Fitting a nanobody to a cyclophilin-like protein

Let's begin with a proline, its rigid ring set in a loop beside strands bearing threonine, valine and leucine. It belongs to our target, a cyclophilin-like domain-containing protein from Desulfovibrionaceae.

Here is the target: MKKPILTLAVAAWMGYCGNALAEEGAGQRVHLSFAGGEAVVLLEDHPASRDFAAGLPLTVTFEDYNGTEKIAYLPERLDTEGSPSSCDPSEGSFTYYAPWGNLAVFYRDFRHSRGLVPLGRVESGMEDLSALKDGTTVLMERME

And here is our starting binder, a nanobody: EVQLVESGGGLVQAGGSLRLSCVASGITDSNYALAWYRQPPGNERDWVATIGGRNTNYADSVKGRFTVSRDNAKNTLYLQMNSLEPEDTATYYCWDPRSQIWGQGTLVTVSS

Predicted complex (target, then binder):
Amino acid sequence: MKKPILTLAVAAWMGYCGNALAEEGAGQRVHLSFAGGEAVVLLEDHPASRDFAAGLPLTVTFEDYNGTEKIAYLPERLDTEGSPSSCDPSEGSFTYYAPWGNLAVFYRDFRHSRGLVPLGRVESGMEDLSALKDGTTVLMERME
Amino acid sequence: EVQLVESGGGLVQAGGSLRLSCVASGITDSNYALAWYRQPPGNERDWVATIGGRNTNYADSVKGRFTVSRDNAKNTLYLQMNSLEPEDTATYYCWDPRSQIWGQGTLVTVSS
């Protein structure tokens, strides 16, 4: 008996490859520029992350909060309807705290937080972000 | 390539005003961000103000006294400094976030 092994696996593989390509590079990237470094954030795709991206470019000032995150207030609140309203932040979480209207970029894990909208994740430059001095100005802009 | 040249520094009495200029070349985007920093004698550079994107931001120590503006036709960033204090004495630098280029600086001395 010889091996009639391959037929169904090939069809499933092609379907997954299509999905993998759709997942690859689909998200909007945001470049963060500041004295002393740079970072890139990969955004999730939901109403709040799209509203955030639509408001760029922006300059904001970050300050440390609670020894777990860097925060910066946005000039206008995001529209969060239809977006996740809580998350478990971890190192690299790029989030929006809806009650205060601020970004929160985590460099340590923190417990589940209501009102914390997961906008995306830091893809590169987390070391530079975690070392930001209070009041550091950051330019945020969409990447092409 | 980006080049930044500051000017307008000088000696001024406390309570006085100065306007600094930063002529930027090699920047073509009219919404391009530019920042002012200052370095007091014997200290590190401190952020002062940024104009760019859709907004402006100021360090708390200069809010209400300093104003940043831009003339896109001249590719020039301005810093209007009012109610100057001796603690404002520093070399003032223009900085481009995208290229990470600094200007050469212009000295401001505020005498009491």

Every structure and every shift in binding here is computed, and none has been checked by measurement. Numbering runs sequentially along each chain, without an antibody scheme. Each step makes replacements in the template, the best binder so far. The first template has no reliable placement on the target, so its residues have no contacts we can trust.

We start with G53E+R54S, in the binder's CDR2 loop. Carrying this pair, the binder is predicted to bind less well than the template. It remains unplaced, so contacts cannot tell us why.

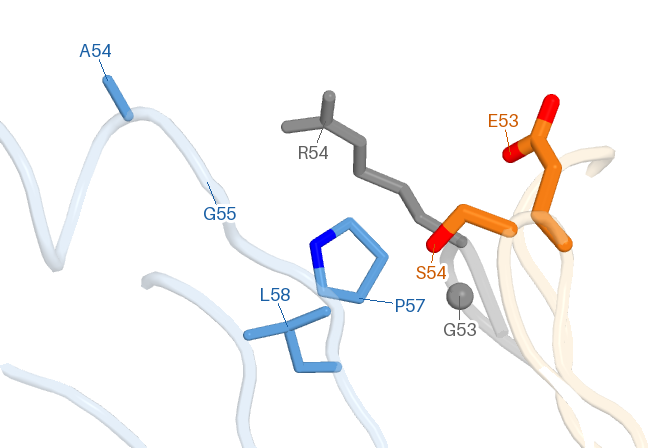
G53E+R54S near target A54, G55, P57 and L58, with old side chains gray, new ones orange and target residues blue. Dashes in these pictures mark polar contacts in a single prediction; only those that persist from model to model count as bonds in the text.

Next comes G53E alone, an acid in place of a flexible glycine. Computationally, this binder compares unfavorably with the template, again without a dependable pose.

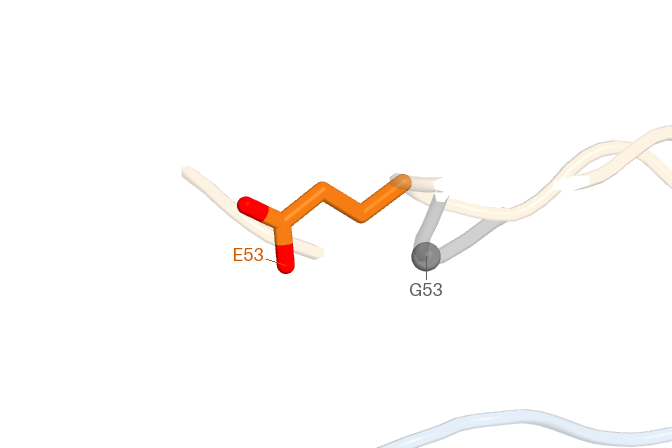
G53E, with the old binder overlaid on the new pose and no target residue near enough to draw.

Now take N57R+Q100Y, which adds a positive charge to CDR2 and an aromatic ring to CDR3. Should the binder carry both, its affinity is expected to fall. No trustworthy interface emerges.

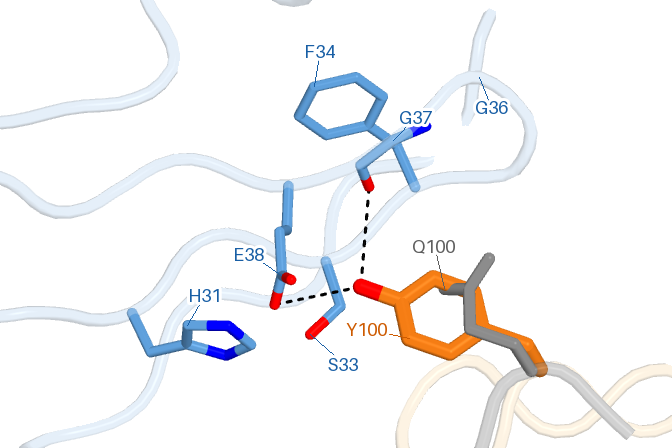
Q100Y near target H31, S33, F34 and G36 to E38.

N55Q lengthens a CDR2 amide by one carbon. The prediction is that it makes the binder bind worse, with its position still uncertain.

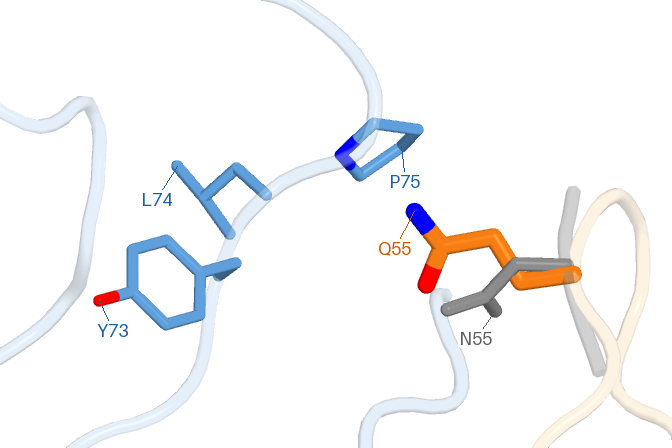
N55Q near target Y73, L74 and P75, with the old binder overlaid on the new pose.

N55S shortens the same side chain. With serine, the binder is impaired in modelled binding, and we again have no firm contacts to interpret.

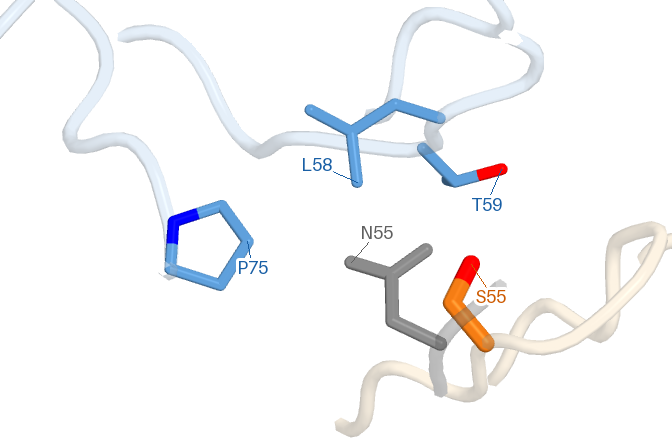
N55S near target L58, T59 and P75.

W95M+Q100W removes a tryptophan from one part of CDR3 and adds one to another. In the computation, this binder binds less favorably than the template and finds no definite site.

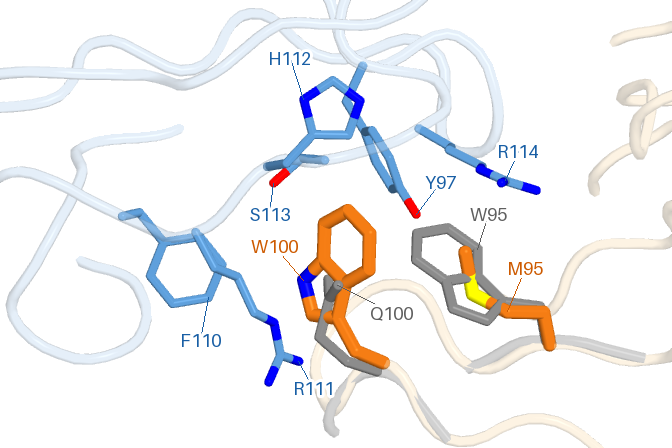
W95M+Q100W near target Y97 and F110 to R114, with the old binder overlaid on the new pose.

R98N+Q100V takes a charge out of CDR3 and adds a branched hydrophobic group. With these replacements, predicted affinity falls, and the pose stays unresolved.

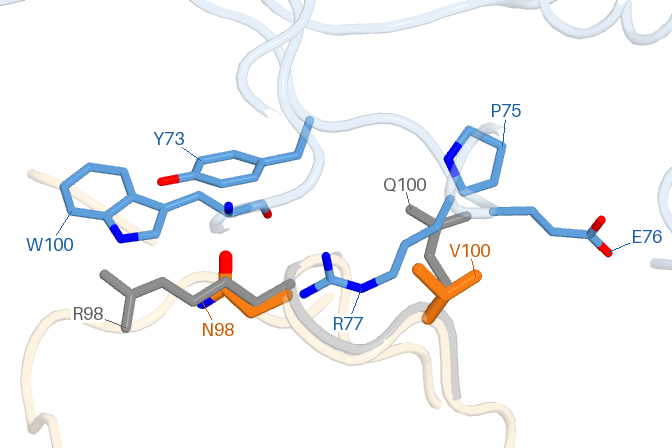
R98N+Q100V near target Y73, P75 to R77 and W100, with the old binder overlaid on the new pose.

Back in CDR2, R54K+N55S keeps the positive charge and shrinks its neighbor. This makes computed binding worse, with no reliable structure to explain it.

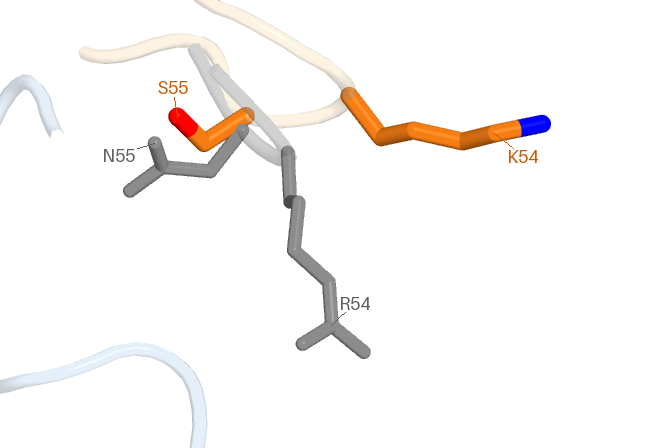
R54K+N55S, with the old binder overlaid on the new pose and no target residue near enough to draw.

The next step, Y32N+G53E, trades a CDR1 ring for a small amide and revisits the glutamate. Carrying both, the binder is improved in predicted binding and becomes the template.

We now have a credible pose, in which binder E53 rests against target P57, while binder N32 makes no lasting contact. Since G53E alone does worse, Y32N makes the difference in this background, perhaps by removing an obstructing ring or reshaping CDR1. We cannot say whether it would help by itself.

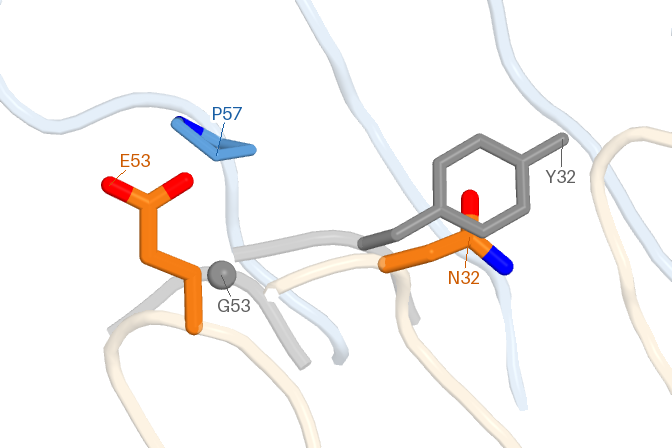
Y32N+G53E, with target P57.

Now consider T50N in CDR2, where the binder's threonine lies against target T59 and hydrogen-bonds to target T137. Computationally, this binder compares favorably with the template, so we carry it forward.

The asparagine keeps those contacts and also presses against T137. Binder A35 and W95 close in on that same threonine, and binder Y37 bonds to its backbone. In exchange, binder Y37, W47 and R54 lose contacts with target A35, T137 and L56, respectively. A snugger overall fit around T137 may explain the gain.

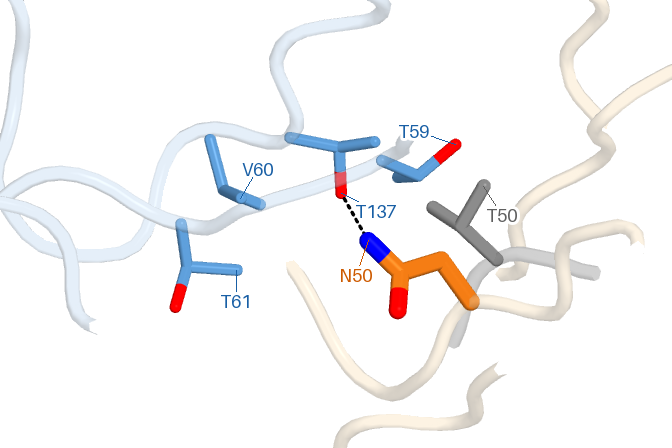
T50N among target T59, V60, T61 and T137.

R54H replaces a binder arginine that leans on target G55 and hydrogen-bonds to its backbone. Should the binder carry histidine here, its predicted affinity drops steeply. The pose becomes uncertain too. Perhaps the stiff ring cannot present a hydrogen bond to this stretch of backbone.

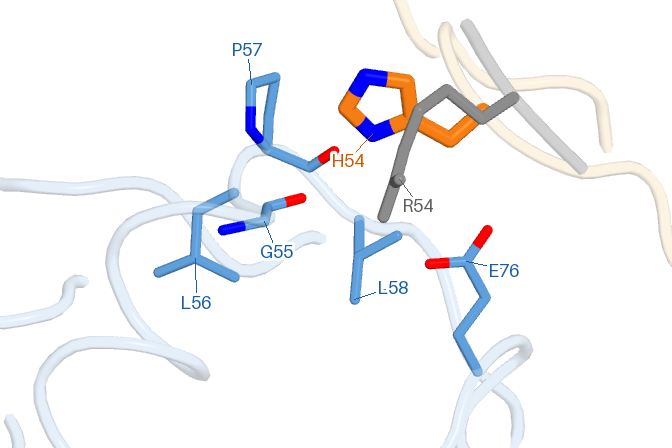
R54H near target G55 to L58 and E76.

R54S+P97F changes that same arginine along with a CDR3 proline that touches target L139. Together they are predicted to make the binder bind better, and both enter the template.

Binder S54 bonds to the backbone of target P57, while binder F97 spreads across target S33, T59, T137, V138 and L139. Binder N55 gains a bond to target T59, and several earlier shifts reverse, with binder N50 losing its packing against target T137. Burying a broad ring against valine and leucine plausibly helps, but we cannot divide the credit between the replacements.

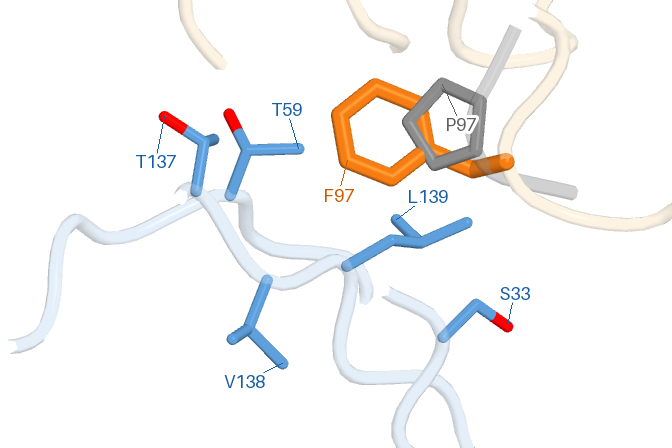
P97F with target S33, T59, T137, V138 and L139.

N50T restores the original threonine, replacing an asparagine that now touches and bonds to target T59. Carrying it, the binder is improved in modelled binding and takes over as the template.

Binder T50 sits against target T59 and recovers its bond to target T137, although binder W47 loses a bond to T137 and binder N57 loses one to the T59 backbone. So each residue has won at this position. The likely lesson is that the preference depends on the surroundings, which R54S+P97F has changed.

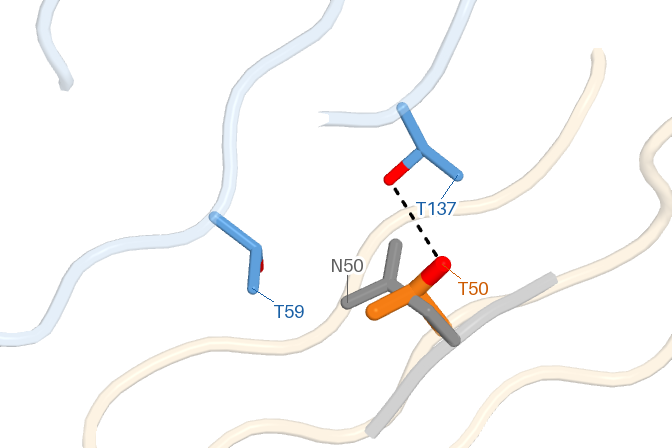
N50T with target T59 and T137.

N57G removes a binder side chain that hydrogen-bonds to target T59. In the computation, this binder binds comparably to the template, which stays in place. The glycine has no persistent contact, suggesting that the bond is dispensable, perhaps because binder T50 and N55 also engage T59.

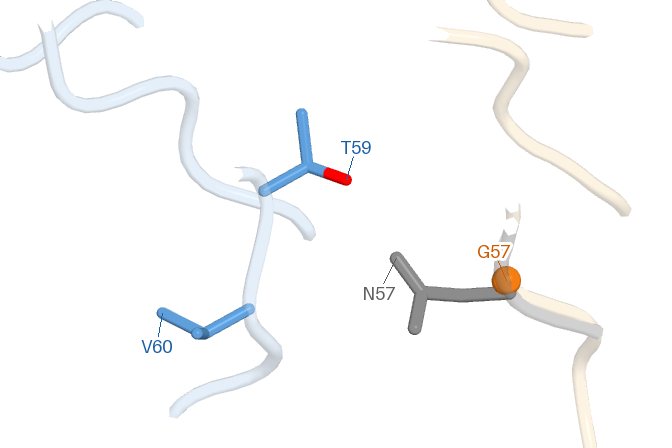
N57G beside target T59 and V60.

With S54K+N55S, we replace the serine bonded to target P57's backbone and the asparagine bonded to target T59's side chain and backbone. Given this pair, the binder's affinity is expected to fall.

Binder K54 reaches the backbone of target G55 and L56, but binder S55 only grazes T59. Losing the amide, which can both donate and accept hydrogen bonds, is a plausible cost, though the lysine may contribute.

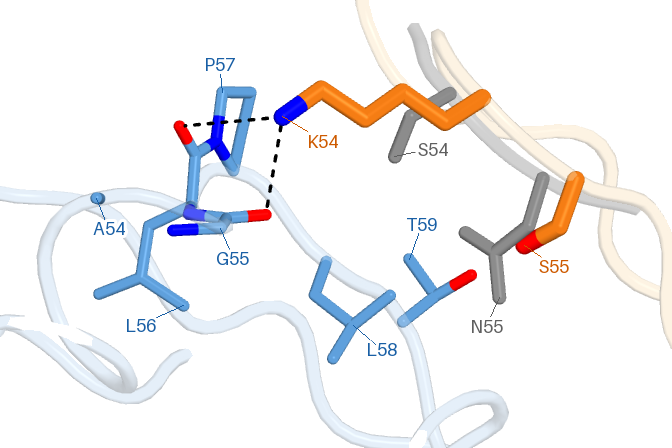
S54K+N55S along target A54 to T59.

N55S+F97M changes that asparagine again, together with the ring covering target S33, T137, V138 and L139. The prediction is that this makes the binder bind far worse. No dependable pose survives, possibly because CDR2 and CDR3 lose their holds together.

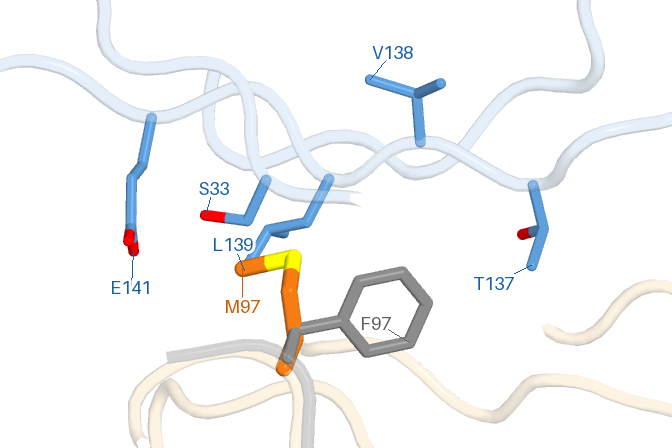
F97M near target S33, T137 to L139 and E141, with the variant overlaid on the earlier pose.

S54D+F97G alters the serine at target P57's backbone and removes that same ring. Carrying these, the binder is severely impaired in predicted binding and cannot be placed reliably. Glycine would leave the hydrophobic patch uncovered, and aspartate is a poor partner for backbone carbonyls, so either could be responsible.

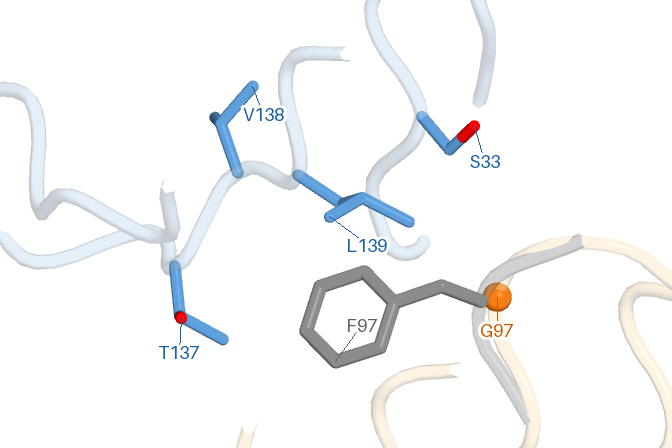
F97G near target S33 and T137 to L139, with the variant overlaid on the earlier pose.

Our best design therefore carries Y32N+G53E+R54S+P97F, with threonine back at position 50. It is predicted to bind far better than the start, through a confidently modelled interface.

Here is its sequence: EVQLVESGGGLVQAGGSLRLSCVASGITDSNNALAWYRQPPGNERDWVATIGESNTNYADSVKGRFTVSRDNAKNTLYLQMNSLEPEDTATYYCWDFRSQIWGQGTLVTVSS

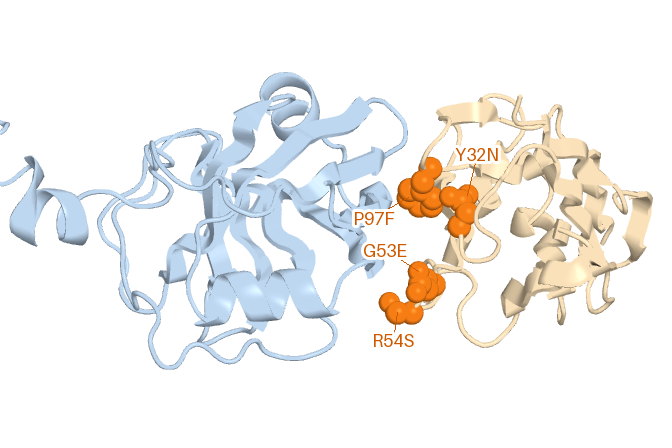
The whole final complex, with the target pale blue, the binder pale orange and side chains that differ from the start as orange spheres.

So what does this target want? Along its P57 to T61 stretch, the predictions favor polar partners: binder E53 against the proline, a small hydrogen-bond donor at binder position 54, and an amide at 55 for target T59. In the final setting they prefer threonine at binder position 50, bridging target T59 and T137, while binder N57 appears optional. Alongside E53, they also prefer asparagine to tyrosine at binder position 32.

Around target T137 to L139, they favor aromatic cover from binder F97, with binder Y37 and W47 also on T137 and binder W95 on target F34 and A35. Binder E44 and R98 form salt bridges with target K133 and E141, though no step isolates their worth. The predictions argue against histidine at binder position 54, at least where it is tried, and against combinations that give up the amide at 55 or the ring at 97.